# Mutational analysis of an antibody Fv designed against SdhE

The target is the FAD assembly factor SdhE from Piscirickettsiaceae.

Target sequence: MTVESEQQLLQWKRLQFNCRRGNAEVEYLLSSYCHHLNPQNPHHRDQMDDLEALLSESDQTLFEWLLQSDTAESPGLIKIPDAFKPLIQAIRCFNRNMTT

Starting Fv, with heavy chain (HC) and light chain (LC) each numbered sequentially: VH: EVKLVESGGGLVQPGGSRKLSCAASGFTVSDYLMAWVRQAPGKGPEWVAFIFGLVPDTYYADTVTGRFTISRENAKNTLYLEMSSLRSEDTAMYYCARSRSNSPLSRALAYWGQGTSVTVSS VL: DVVMTQTPLSLPVSLGDQASISCRSSQSLLLSPGYTLLHWYLQKPGQSPKLLIYKASNRDSGVPDRFSGSGSGTDFTLKISRVEAEDLGVYFCSQTISSPITFGGGTKLEIK

Co-folded model of the target and the binder:
Amino acid sequence: MTVESEQQLLQWKRLQFNCRRGNAEVEYLLSSYCHHLNPQNPHHRDQMDDLEALLSESDQTLFEWLLQSDTAESPGLIKIPDAFKPLIQAIRCFNRNMTT
Amino acid sequence: EVKLVESGGGLVQPGGSRKLSCAASGFTVSDYLMAWVRQAPGKGPEWVAFIFGLVPDTYYADTVTGRFTISRENAKNTLYLEMSSLRSEDTAMYYCARSRSNSPLSRALAYWGQGTSVTVSS
Amino acid sequence: DVVMTQTPLSLPVSLGDQASISCRSSQSLLLSPGYTLLHWYLQKPGQSPKLLIYKASNRDSGVPDRFSGSGSGTDFTLKISRVEAEDLGVYFCSQTISSPITFGGGTKLEIK
Repeated sequence: MTVESEQQLLQWKRLQFNCRRGNAEVEYLLSSYCHHLNPQNPHHRDQMDDLEALLSESDQTLFEWLLQSDTAESPGLIKIPDAFKPLIQAIRCFNRNMTT
Repeated sequence: EVKLVESGGGLVQPGGSRKLSCAASGFTVSDYLMAWVRQAPGKGPEWVAFIFGLVPDTYYADTVTGRFTISRENAKNTLYLEMSSLRSEDTAMYYCARSRSNSPLSRALAYWGQGTSVTVSS
Repeated sequence: DVVMTQTPLSLPVSLGDQASISCRSSQSLLLSPGYTLLHWYLQKPGQSPKLLIYKASNRDSGVPDRFSGSGSGTDFTLKISRVEAEDLGVYFCSQTISSPITFGGGTKLEIK
């Protein structure tokens, strides 16, 4: 196991813990996405870094971005920064492509 | 091996139109953030537009808004830039570019084509 | 718009020298702890830009370890520990924290 592989495993464990949220559906979406990342796969390094950045956001922000921003632009919601939009879409769509 | 090949440039009169193409291989264009970046002679790069997401979102520089349209054709794995009402300040090398990964939070552009030249001259 | 200011505009060096290029942004490029949206590109004569450093300090695949990026907030530095002939060209910093994506004006690394 390389130094980078060990660092990715530790990061992945932190991410799994930090996916815990007060809203169960937000937690499910984040945890489902995180669980499918493979810490032994160096090609997932960018995705893990991106998720770590997103997880620094508040529970209310993640609730609004993941659950309440289905329409193009909803009045009164916190807008998704341009940088986060692709990741939010990936997380929201991830479970829609899975079989039950 | 990611490969991007731009085409469709050339000489255009002011007020004219042009459609640039970027043929992509080694990846699916709809999975990544794709961009057009231009560079006027002797100048630094200038971002023009990007497109991302399955239901695509598009963004444009203020200097081109209302005149340029970024789009993609997934069946041909091709990115486009439709340019209208061209001005002399649109003269540049136009590059097609792709993000580092399919979750491109950083929006760093890791893959670039060779560029296609557009010259707007009367 | 986020303004990116590079210094120097031209950096003459001898082969084997260390080179240092500065980039300053008009606002913070920090998206979250440990996540800074500043990138460095090299454009060799007659070529398209090539990504060197992403997120302030990460080398892109295939970039030699003589290239290093550092800095935080609004002040950033690219260092080349031992300049080689293939390192010559124009270096650009770029921010991606907000739209429009903006680039610095460039720093030309050239032989004395």

All structures and binding effects come from computational predictions of the interface, not from measurements.

## HC L105I and LC S99N

Against the starting design, this mutant likely wins on binding. In CDR-H3, HC Ile105 still packs against target Asp50 and Phe84, but trades the leucine's Ala83 contact and backbone hydrogen bond to Asp50 for contact with Leu87. LC Asn99 adds packing to the hydrogen bonding with Asp82. Either change may help, and the mutant becomes the current lead.

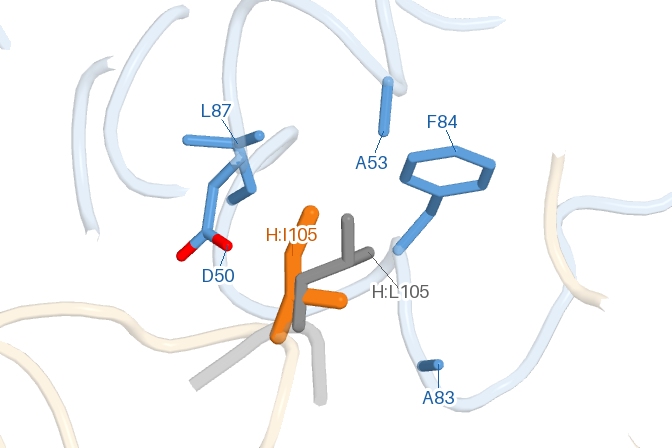
HC L105I near Asp50, Phe84 and Leu87, with the old side chain gray, the new one orange and target residues blue. These views use one predicted model apiece and draw its polar contacts as dashes; a bond that most other predictions lack is treated as absent in the text.

## LC S32I and LC T96Y

These mutations are predicted to diminish binding. LC Ile32 meets target Ala53 as serine did, and LC Tyr96, like threonine, only grazes Ala83. The added bulk finds no new partner, and the salt bridge from LC Lys55 to Asp49 disappears. The lead stands.

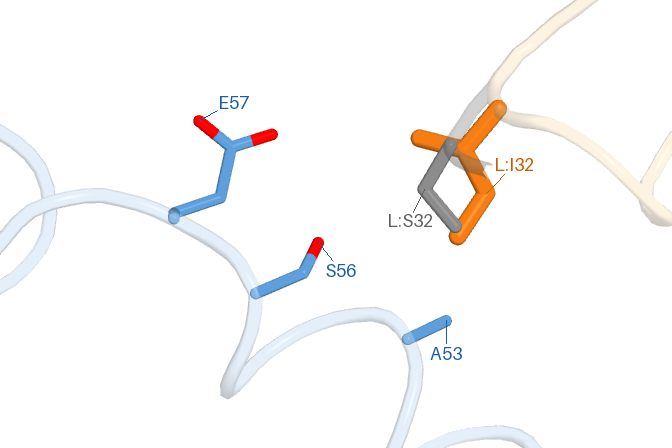
LC S32I near target Ala53, Ser56 and Glu57.

## HC N102Q and HC I105N

Introducing this pair leaves predicted binding essentially unchanged. HC Gln102 largely loses the asparagine's contact with target Gln47. HC Asn105 keeps the isoleucine's packing partners and adds a backbone hydrogen bond to Asp50, suggesting that a compact polar residue is tolerated there. Neither mutation is kept.

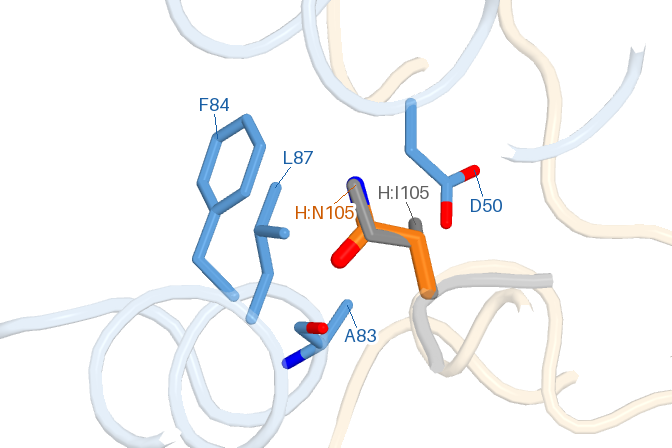
HC I105N near target Asp50, Phe84 and Leu87.

## HC I105H and LC L31Y

Relative to the current lead, this mutant seems to strongly disfavor complex formation and is dropped. HC His105 hydrogen-bonds to target Asp50 but loses Phe84. LC Tyr31 leaves Ala83 for Ala53 and a hydrogen bond to Glu57. The rings may fit the hydrophobic Ala83–Phe84 patch less well than aliphatic side chains.

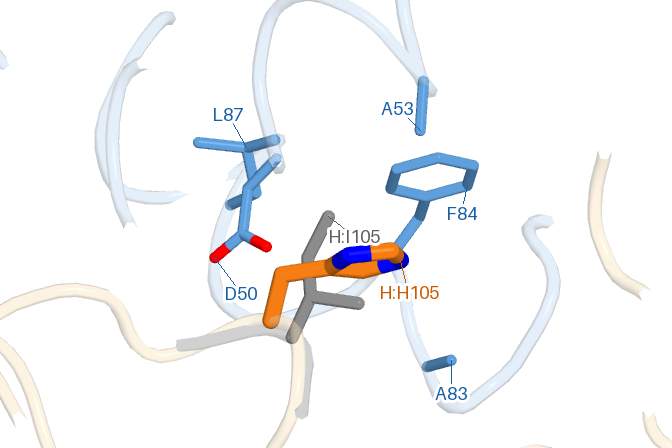
HC I105H near target Asp50, Phe84 and Leu87.

## HC I105E and LC Y35R

This mutant is predicted to bind far less tightly and is discarded. Its pose is too uncertain to assign contacts. Glutamate plausibly suffers where HC Ile105 lay against acidic Asp50 and hydrophobic Phe84 and Leu87, while arginine removes the LC Tyr35 ring that covered Asp49, Asp50 and Ala53.

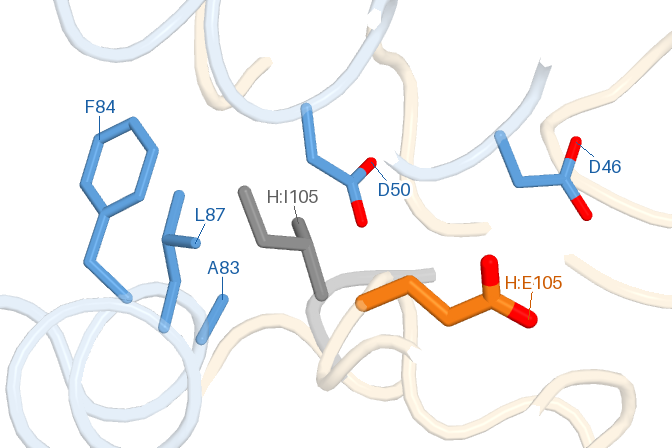
HC I105E near target Asp46, Asp50 and Phe84.

## HC N102R and HC P104L

The sequence containing these mutations is expected to bind more tightly. HC Arg102 exchanges packing on target Gln47 for His43 and a backbone hydrogen bond to Asp46. HC Leu104 keeps Pro86 and Leu87 and gains a backbone hydrogen bond to Asp50, plausibly through the amide hydrogen that proline lacks. Although the HC Arg100–Asp46 and LC Lys55–Asp49 salt bridges are lost, this mutant becomes the current lead.

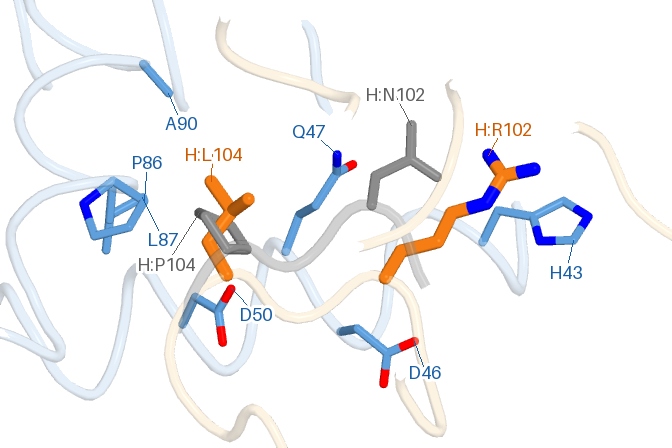
HC P104L and N102R near target His43, Asp46, Asp50 and Pro86.

## HC D57F, HC S106V, HC A110G and LC I97Y

Against the current lead, this combination likely wins on binding. In CDR-H2, HC Phe57 packs on target Lys85 and Pro86, where aspartate made little contact. In CDR-L3, LC Tyr97 retains the main-chain hydrogen bond with Ala83 and reaches Pro81. HC residues 106 and 110 make no lasting target contact before or after. Aromatic packing on the prolines may explain the gain, though no mutation is isolated. All four are carried forward.

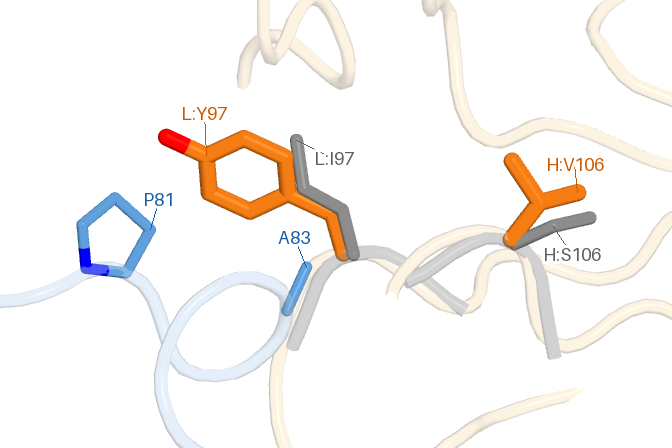
LC I97Y and HC S106V, with target Pro81 and Ala83.

## HC F52L, HC L104Y, HC I105L and LC L31I

Predicted binding is diminished by this set, which is not kept. HC Leu52 and LC Ile31 preserve their predecessors' partners, HC Tyr104 extends to target Ala90, and HC Leu105 loses Leu87. HC Val55 also loses Pro86, Gln89 and Ala90, perhaps displaced by the tyrosine.

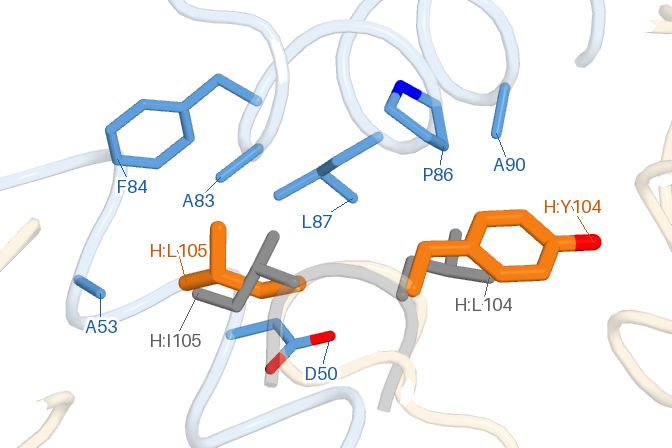
HC L104Y and I105L near target Asp50, Leu87 and Ala90.

## HC R102E and LC L31Y

When this pair is introduced, modelled binding is greatly weakened, so the lead stands. HC Glu102 keeps target His43 but loses the hold on Asp46 and Gln47, possibly repelled by Asp46. LC Tyr31 again gives up Ala83. Both mutants carrying it fare badly, although it is never tested alone.

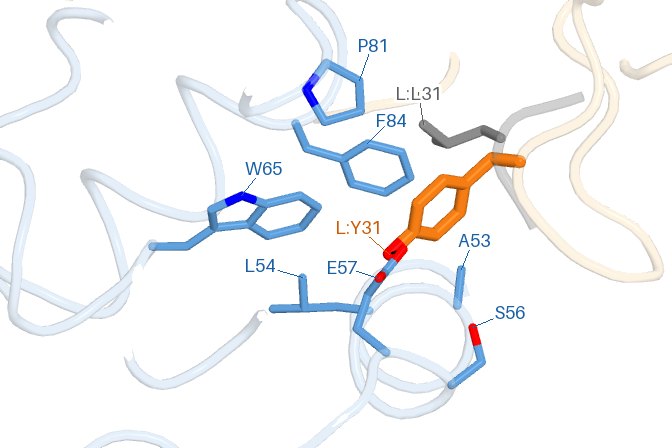
LC L31Y near target Ala53, Pro81 and Phe84.

## HC V55Y, HC P56S, HC R102N and LC P33T

This set seems to strongly disfavor complex formation and is rejected. HC Tyr55 moves from the valine's site on target Pro86, Gln89 and Ala90 to Asn97. HC Ser56 loses the backbone hydrogen bond to Gln89, and HC Phe57 leaves Lys85 and Pro86, suggesting that CDR-H2 has slid along the helix. HC Asn102 loses Asp46. New packing by LC Thr33 on Ala53 and Phe84 apparently cannot compensate.

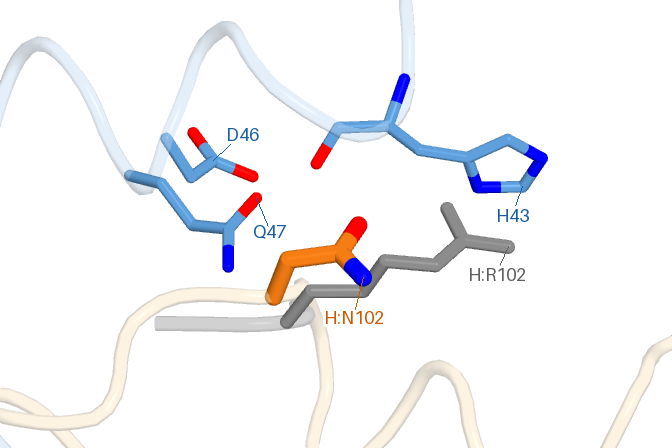
HC R102N near target His43, Asp46 and Gln47.

## HC V29F, HC P56D, LC N99D and LC I101P

This mutant is predicted to bind about as tightly as the current lead, which is retained. HC Asp56 keeps the proline's backbone hydrogen bond to target Gln89. LC Asp99 keeps the asparagine's hold on Asp82 despite bringing like charges together. Backbone bonding may make both sites forgiving. HC residue 29 and LC residue 101 remain without stable target contacts.

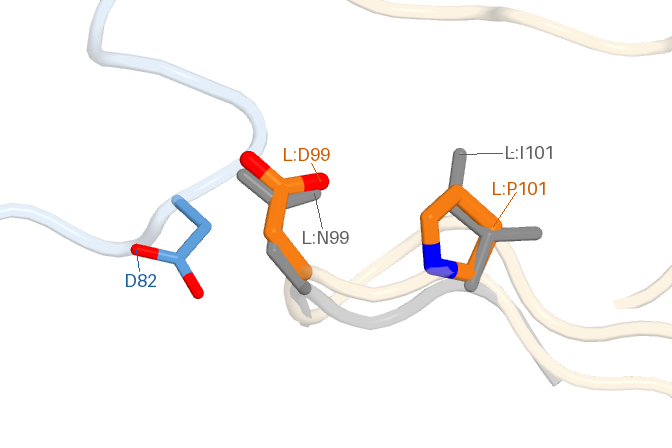
LC N99D and I101P, with target Asp82.

## HC F52Y, HC F57Y, LC Y97F and LC S98A

With these mutations, computed binding is about the same, and none is adopted. HC Tyr52 and HC Tyr57 reproduce the phenylalanines' packing around target Pro86, so the hydroxyls appear to add little. LC Phe97 loses Pro81 but keeps its main-chain bond with Ala83, and LC residue 98 still only brushes Asp82.

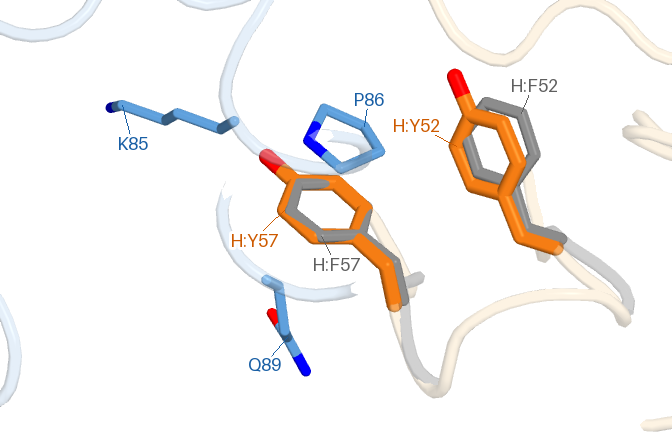
HC F57Y and F52Y near target Lys85, Pro86 and Gln89.

## HC F52L and HC L104Y

Tested without their earlier companions, these mutations likely lose on binding. HC Leu52 stays on target Pro86 and HC Tyr104 again reaches Ala90, but HC Val55 loses Pro86 and Gln89, and HC Pro56 loses its hydrogen bond to Gln89. The pair thus seems sufficient to unsettle CDR-H2, and is dropped.

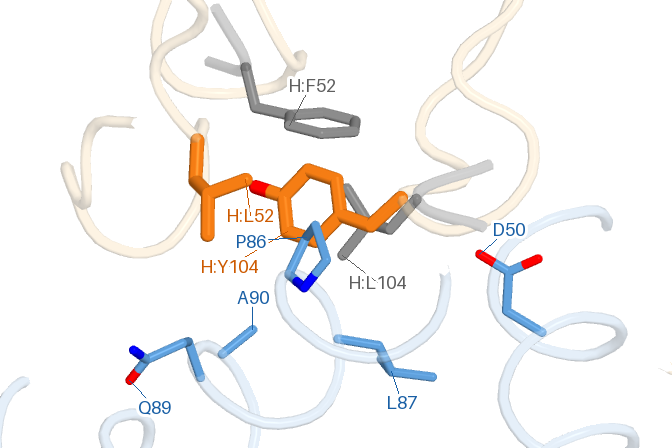
HC L104Y and F52L near target Pro86, Leu87 and Ala90.

## HC F57L and LC L37M

Predicted binding is essentially unaffected by this pair, and the lead stands. HC Leu57 swaps target Lys85 for Gln89 while keeping Pro86, suggesting that hydrophobic cover matters more than aromaticity. LC Met37, like leucine, scarcely reaches Ala83.

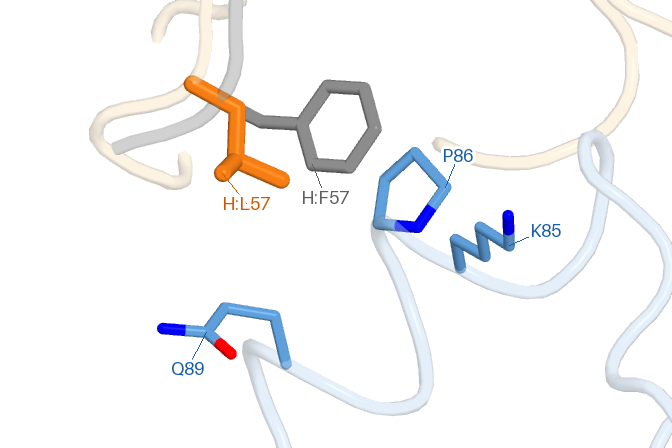
HC F57L near target Lys85, Pro86 and Gln89.

## HC R102L and LC T96E

Introducing these mutations leaves modelled binding about level, so they are not kept. HC Leu102 reproduces the arginine's packing on target His43 and Asp46 and its backbone hydrogen bonds to Asp46 and Gln47. Positive charge therefore seems dispensable here. LC residue 96 remains at the margin of Ala83.

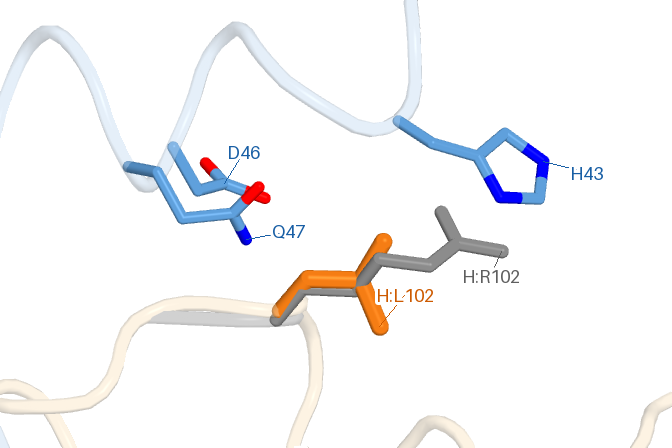
HC R102L near target His43, Asp46 and Gln47.

## HC R102N, HC S103R, LC S32H and LC S98T

This sequence is expected to bind far more loosely and is rejected. HC Arg103 replaces the serine's hydrogen bond to target Asp50 with salt bridges to Asp46, Asp49 and Asp50. LC His32 adds a hydrogen bond to Ser56, and LC Thr98 stays peripheral. HC Asn102, however, bonds only to the His43 backbone, and HC Pro56 loses Gln89. These losses may contribute, but the contacts do not readily explain so large a drop.

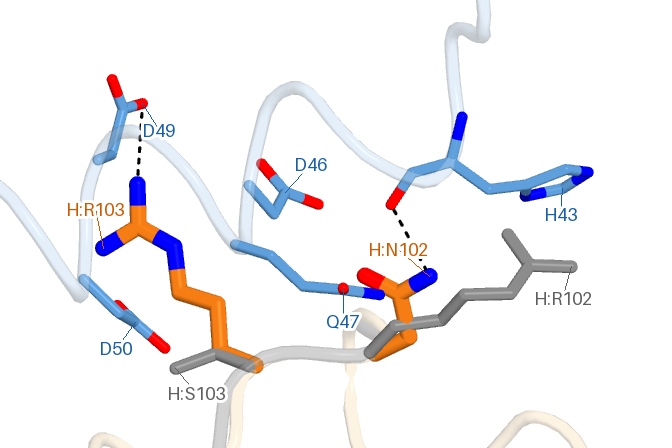
HC R102N and S103R near target His43, Asp46, Asp49 and Asp50.

## The best design and what the predictions favor

The best design carries HC D57F, N102R, P104L, L105I, S106V and A110G with LC I97Y and S99N. Its interface is confidently modelled, and its predicted binding is far better than the starting design's.

Final sequence: VH: EVKLVESGGGLVQPGGSRKLSCAASGFTVSDYLMAWVRQAPGKGPEWVAFIFGLVPFTYYADTVTGRFTISRENAKNTLYLEMSSLRSEDTAMYYCARSRSRSLIVRALGYWGQGTSVTVSS VL: DVVMTQTPLSLPVSLGDQASISCRSSQSLLLSPGYTLLHWYLQKPGQSPKLLIYKASNRDSGVPDRFSGSGSGTDFTLKISRVEAEDLGVYFCSQTYSNPITFGGGTKLEIK

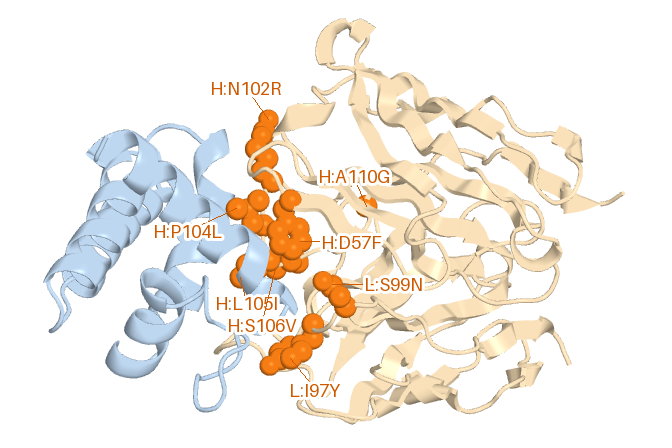
The final complex, with the target pale blue, the binder pale orange and side chains that differ from the start as orange spheres.

Although the mutations were only tested in groups, the predictions favor hydrophobic cover of the target from Pro81 to Ala90. Aliphatic HC Leu104, HC Ile105 and LC Leu31 cover Ala83, Phe84, Pro86 and Leu87, with asparagine tolerated at HC 105. Around Pro86, they favor an aromatic at HC 52, a compact valine at HC 55, and an aromatic or leucine at HC 57. LC Tyr97 and LC Asn99 hold Ala83 and Asp82 through backbone hydrogen bonds.

On the acidic helix bearing Asp46, Asp49 and Asp50, the predictions favor packing and hydrogen bonds over added salt bridges: arginine or leucine at HC 102, serine at HC 103, a free backbone amide at HC 104, and tyrosine at LC 35. They argue for avoiding glutamate at HC 102 or 105, a return to asparagine at HC 102, and bulky rings at HC 55, 104 or 105 and LC 31.